# Changing a minibinder against purine nucleoside phosphorylase

The target is purine nucleoside phosphorylase from Actinomycetota.

Target sequence: MKYRFTNRTGGASSGAFASLNLGTHVSDDLETVLANRALLAEELGPIQYMSQVHGNRVAIIEEVTDEDPTADALVTGIPGISLAVQVADCIPLLLHSPQAVAAVHVGRKGLVNGVALAALEVMRDMGSSEITAIIGPSICGPCYEVSQEIHDEVVALHPASRAVTSQGTPALDLPAALRAFLESEGVSILDESRCTLEDSDLYSYRRDGITGRQAGIISL

Starting minibinder: MRILEAIERVKEYLEERGFYPINYRLWKDKEGDLELILLDRETKAKFYFRVYPDMSIELLKIF

Predicted structure:
Amino acid sequence: MKYRFTNRTGGASSGAFASLNLGTHVSDDLETVLANRALLAEELGPIQYMSQVHGNRVAIIEEVTDEDPTADALVTGIPGISLAVQVADCIPLLLHSPQAVAAVHVGRKGLVNGVALAALEVMRDMGSSEITAIIGPSICGPCYEVSQEIHDEVVALHPASRAVTSQGTPALDLPAALRAFLESEGVSILDESRCTLEDSDLYSYRRDGITGRQAGIISL
Amino acid sequence: MRILEAIERVKEYLEERGFYPINYRLWKDKEGDLELILLDRETKAKFYFRVYPDMSIELLKIF
């Protein structure tokens, strides 16, 4: 098992995207983003990214291609293929078993729409019986302020998401909810999280608006 | 339903017709039926299928 969570240093992007932006749909210069991705591929081998839309579709990858599939989870059973999930506050969820690995994009909508369960179902169908989750940098509960309506809606489905900001306003702890879900599925957890909003070495959409993306990356 | 079995059915259908399917994007529709999009390595065409619980398949779209 090989995995990595990137941060914003070591690339060629400038301005709001300085410097290791991996996202192609955030208004950064495409040639520069591809160069950043190439730096990682030199070290890690071929990397498949996805065009994330906050849905619950899963793509099973047999061969890395230049086109990013529209999906919010990637799965592969083939050694030598790296899978990437890109984020700037959403949870980069990596899943590992001896048979397969997954990279899963879990934001507020992803928590509710079952994308993590969909990825687990694919891995289990591929013969994975002992799955380890690695949870990377994302926005923490006290920093993820939401409306009272959104708070109540998500907490009703995922009680562990209940949180408040330091000002006492409604918030959501999406990592806590994801951990509770994974525990209920018998998945072991390795927690590599830290708050994207509070860490200036990480991109955060909530903090900066227009910004880049770091990635969680996994291979067999 | 067995996801790998569904994939194999659609893969065999395309291979018999001279295509080289790779990479399988999947989800369940509102009625719970499995939907698949496959990429042909050679032509880059995408084939959209629905797979029913009895493993029958329906080609919905090519794009």

Every structure and binding effect described here is computed, and none is measured.

1. Would the binder be predicted to bind better or worse after P21Y and N23R? Far worse. In the starting design, loop residue P21 only grazes target E62, while N23, in the first strand, rests on target I61 and hydrogen bonds to the backbone of E62 and E63. The variant has no reliable placement on the target, so neither change can be singled out.

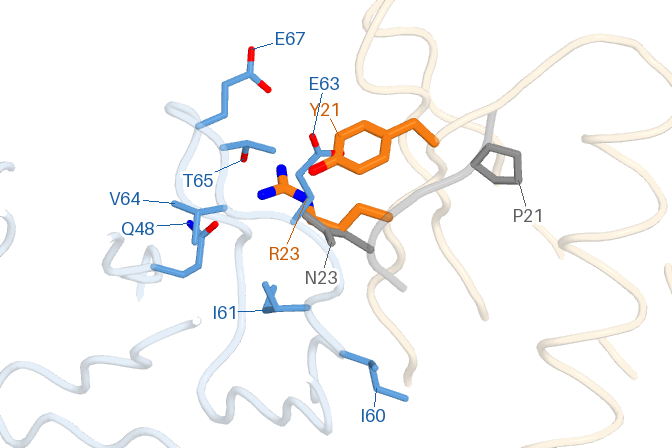
P21Y and N23R laid onto the earlier design's pose near target I61, E63 and E67, with old side chains gray, new ones orange and target residues blue. In every panel, a dashed line is a polar contact in that particular model; the description keeps to bonds found in a majority of the models.

2. Should L4A with L26G worry us or reassure us? Worry us: predicted binding falls sharply. L4, in the binder's helix, lies against target D125 and M126. L26, in the first strand, pairs its backbone with target V58 and covers V58, I60 and V122. Trimming both leucines probably removes much of the hydrophobic contact, and no dependable pose remains.

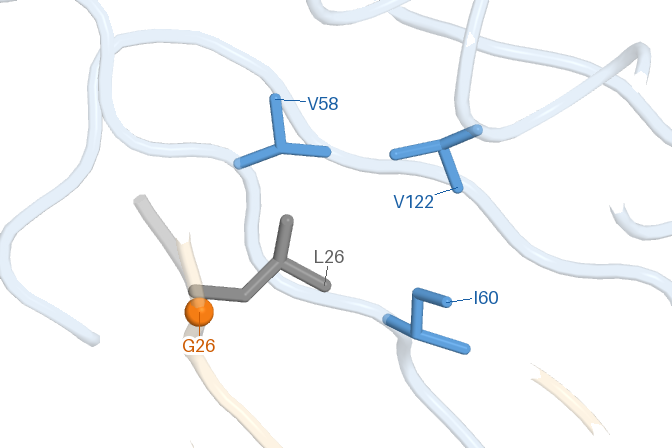
L26G beside target V58, I60 and V122.

3. Which direction does predicted affinity move with L4R and I22D? Steeply downward, with no convincing pose. Both changes put a charge where a hydrophobic side chain meets the target. Arginine may suit target M126 poorly, and aspartate may be repelled by target E63, which I22 leans on from the first strand.

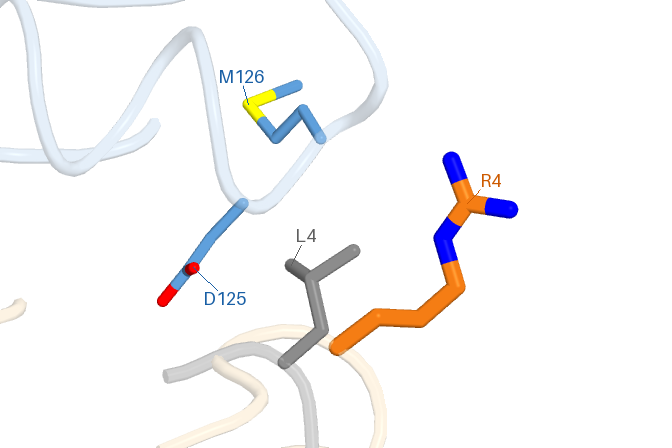
L4R beside target D125 and M126.

4. Is the R25E and L60V variant predicted to be a stronger binder than the starting design? Yes, stronger. Binder R25, in the first strand, sits near another positive charge, target R57. E25 forms a salt bridge with it instead, keeps the contact and backbone hydrogen bond with target T70, and also reaches P69. Position 60, in the binder's fourth strand, has no lasting target contact, so the charge reversal is the likelier cause, though it is not tested alone. Both changes carry forward into the parent sequence, the best design so far.

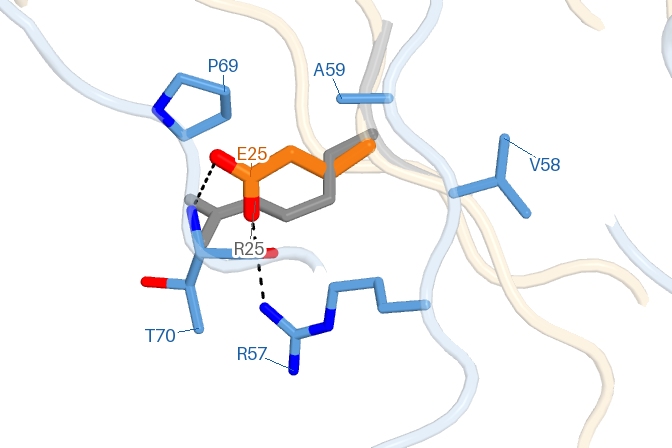
R25E among target R57, P69 and T70.

5. Which word fits predicted binding with R2K and Y24F, stronger or weaker? Neither; it is about equal. K2 keeps the helix's backbone hydrogen bond to target D125. In the first strand, F24 still pairs with the backbone of target I60 and touches E62, but loses tyrosine's hydrogen bond to E62 and its packing on I60. The hydroxyl seems dispensable. The parent sequence stays.

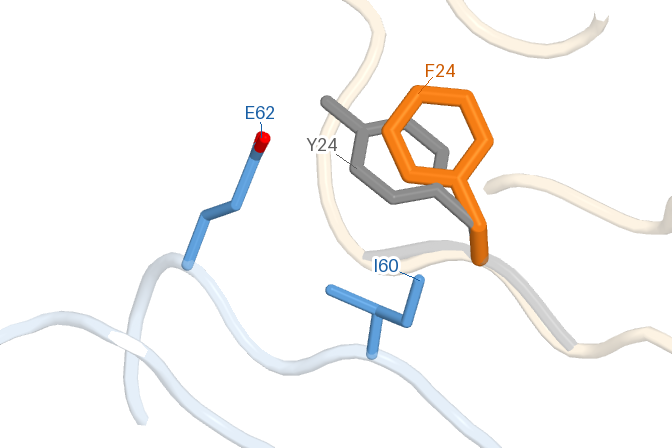
Y24F beside target I60 and E62.

6. Would swapping the parent sequence for the I22Q and I37V variant improve predicted binding? No, it is a large setback. Q22 touches target E63 just as isoleucine does, and V37, in the second strand, gives up only a glancing contact with target R57. These contacts do not explain the drop. The isoleucines may help shape the binder's own sheet.

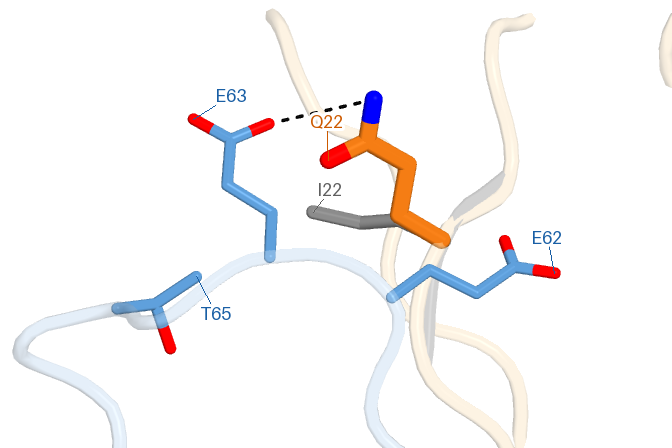
I22Q near target E62, E63 and T65.

7. Is binding expected to be better or worse after E25G and R41Q? Much worse. G25 loses the salt bridge to target R57 and the hold on P69 and T70. In a binder loop, Q41 loses arginine's salt bridge to target E63. Binder Y24 also gives up its packing on target I60 and its hydrogen bond to E62. Two charge pairs vanish together, and glycine may loosen the strand as well.

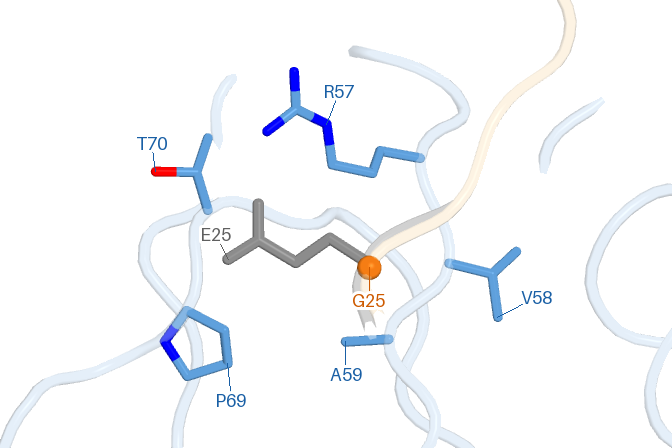
E25G near target R57, P69 and T70.

8. Are Y24H and R41H cause for concern or for confidence? Concern: binding is predicted to worsen greatly. H24 keeps all of tyrosine's contacts with target I60 and E62, whereas H41 touches target T65 and forms no salt bridge with E63. Since design 7 also loses that bridge, R41 looks valuable, although a cost from the smaller, more polar ring at 24 cannot be excluded.

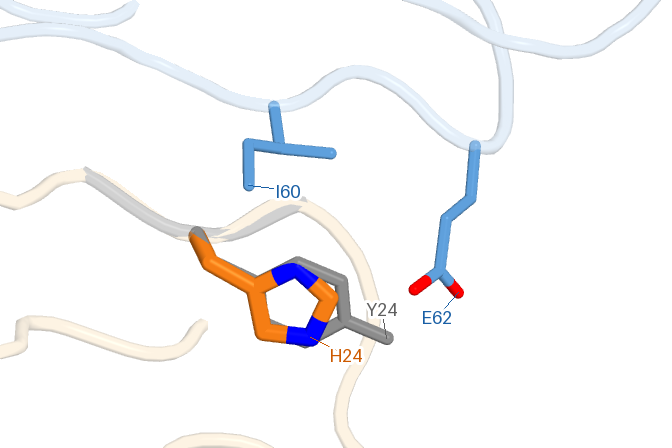
Y24H beside target I60 and E62.

9. Which way does predicted affinity go with D33N and I57F? Upward. These binder positions, in the second and fourth strands, make no sustained target contact before or after. Elsewhere, binder K28 gains a salt bridge with target E121. The effect is probably indirect, perhaps through the binder's packing or the removal of a negative charge facing an acidic target surface. Both changes join the parent sequence.

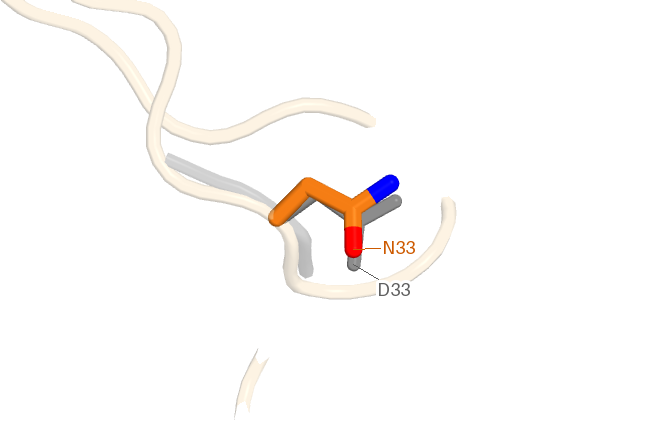
D33N, with no target residue close enough to draw.

10. Is the L4D and E25S variant a stronger predicted binder than the parent sequence? No, weaker. D4 leaves target M126 and puts a negative charge beside D125. Binder M1 and R2 lose their backbone hydrogen bonds to D125, and I3 comes off target V122. S25 has no salt bridge to target R57 and only brushes P69 and T70. Added packing of binder R41 on target E63 evidently does not compensate.

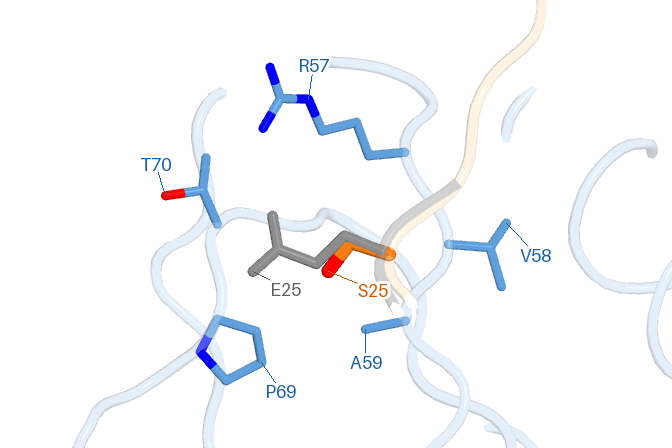
E25S near target R57, P69 and T70.

11. Stronger or weaker: what is the prediction for L4Y with E25M? Weaker. Y4 keeps its backbone hydrogen bond to target D125 but no longer nestles against D125 and M126. M25 touches target R57 and T70 without the salt bridge or hydrogen bond. Bulk alone seems a poor substitute for leucine's shape or glutamate's charge.

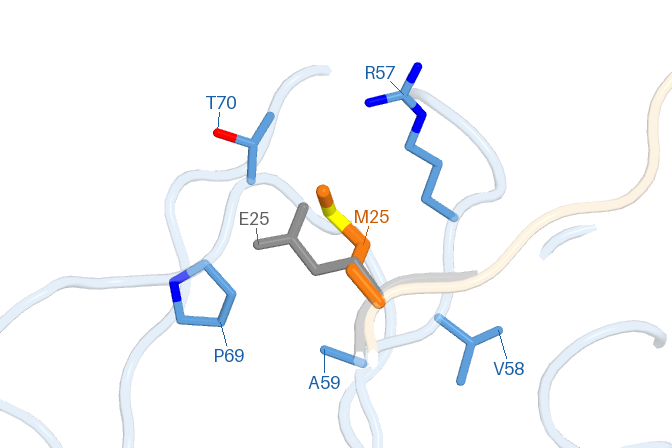
E25M near target R57, P69 and T70.

12. Would adopting M1L and N23R improve modelled binding? No, it is a lateral move, and the parent sequence stays. R23 keeps the contact with target I61 and trades asparagine's hydrogen bonds for ones to T65 and the E67 backbone, adding a salt bridge to E67 and contact with P69. Binder I22 gains a backbone bond to target E63, but M1's bond to target D125 and E25's to target T70 are lost. Gains and losses appear to cancel. This casts suspicion on P21Y in design 1, though the parent sequence differs.

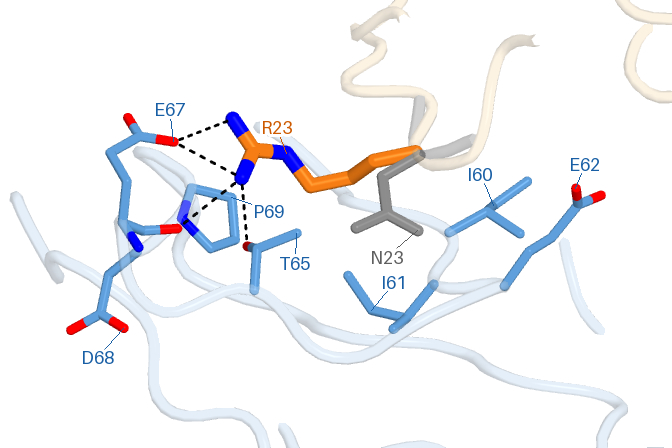
N23R near target I61, T65, E67 and P69.

13. Does predicted binding get better or worse after N23W and K28T? Worse. W23 lies on target I61 and P69 and hydrogen bonds to T65, and binder I22 gains contacts with target E63 and T65. However, W23 has neither asparagine's bonds to the target backbone nor arginine's salt bridge, and T28, in the first strand, drops the bridge to target E121. Either change could be responsible.

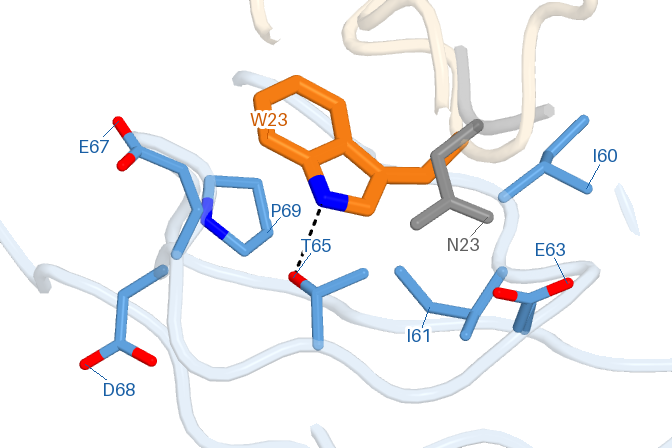
N23W near target I61, T65 and P69.

14. Should we be uneasy or hopeful about E25F with L26I? Uneasy: predicted binding drops a long way. F25 rests on target R57, A59 and P69 but cannot form a salt bridge, and it leaves T70. I26 keeps the backbone pairing and touches target V58 and V122, yet misses I60. Branching nearer the backbone may keep isoleucine from filling the patch as leucine does.

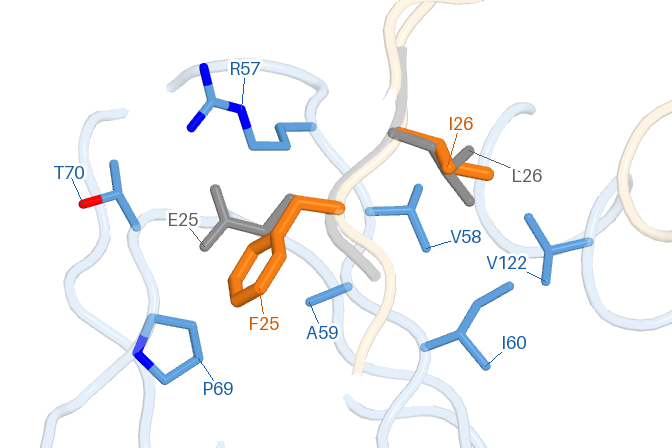
E25F and L26I near target R57, V58, I60, P69 and V122.

15. Where does computed affinity go with I22A and L26K? Far downward. A22 only skims target E62 and E63. K26 still pairs with and touches target V58 but abandons I60 and V122, plausibly because a charged side chain suits that hydrophobic patch poorly. Binder E25 also loses its hydrogen bond to target T70, while I3 picks up a contact with target E121.

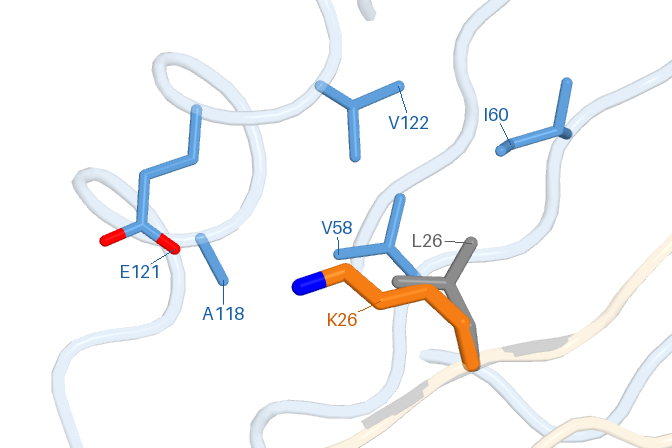
L26K near target V58, I60 and V122.

16. Is the E12K and A45I variant expected to bind more strongly than the parent sequence? No, it is about equivalent, and the parent sequence stays. Neither position, in the binder's helix and third strand, has a steady contact with the target. Binder K28's salt bridge to target E121 disappears with no evident cost, so that bridge may not explain designs 9 and 13.

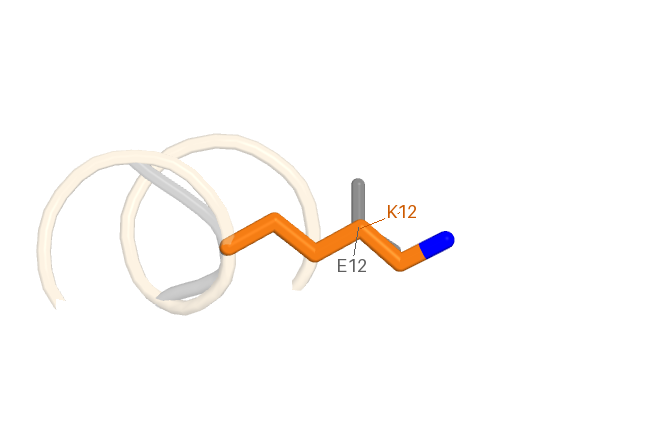
E12K, with no target residue near enough to show.

17. Is predicted binding stronger or weaker with I22L and W27A? Weaker. L22 still touches target E63, and A27, in the first strand, still touches target R57, so the contacts give no clear reason. Alanine may cover R57 less fully than tryptophan, or leucine may suit the strand less well than isoleucine.

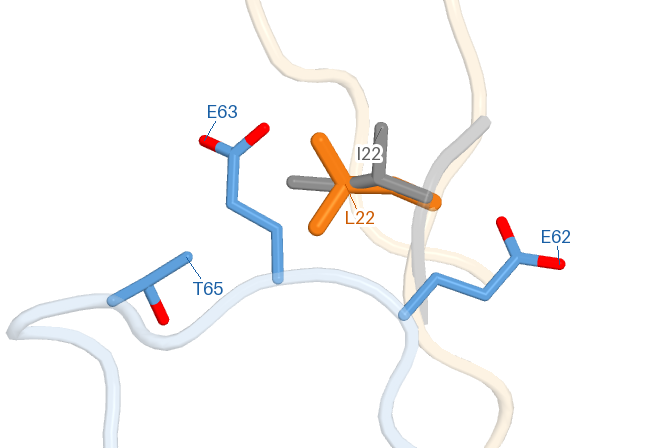
I22L near target E62, E63 and T65.

The best design overall is design 9, which carries R25E, D33N, I57F and L60V. It is predicted to bind far better than the starting design, with a confidently modelled interface.

Final sequence: MRILEAIERVKEYLEERGFYPINYELWKDKEGNLELILLDRETKAKFYFRVYPDMSFELVKIF

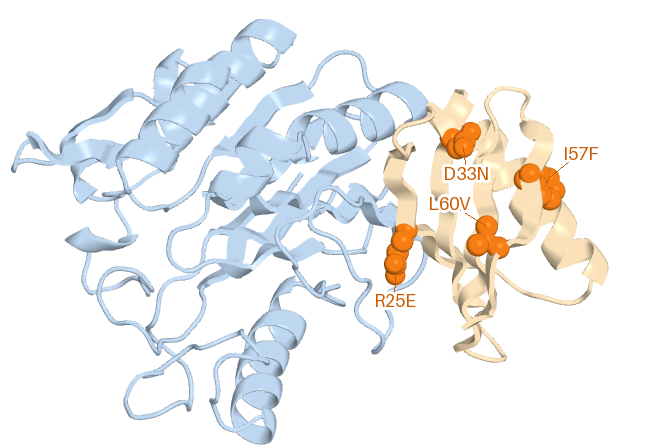
The final complex, with the target pale blue, the binder pale orange and side chains that differ from the start as orange spheres.

The predictions favor a binder whose first strand pairs with the target's strand, through the backbones of binder Y24 and L26 and target I60 and V58. The start of the binder's helix offers backbone hydrogen bonds to target D125. Hydrophobic contact comes from L26 on target V58, I60 and V122, I3 on target V122, and L4 on target M126. Around this core, the models favor complementary charges: binder E25 against target R57, and binder R41 against target E63. Binder K11 and K28 also pair with target E62 and E121, though K11 is untested and K28's bridge seems optional. Binder position 24 accepts tyrosine or phenylalanine, and 23 accepts asparagine or, in design 12, arginine.

The predictions argue against replacing the binder's leucines at 4 and 26, putting a positive or neutral residue at 25, or giving up R41, and they suggest keeping P21, I22 and W27. Because every design carries two changes, these preferences are inferences, firmest where several designs agree.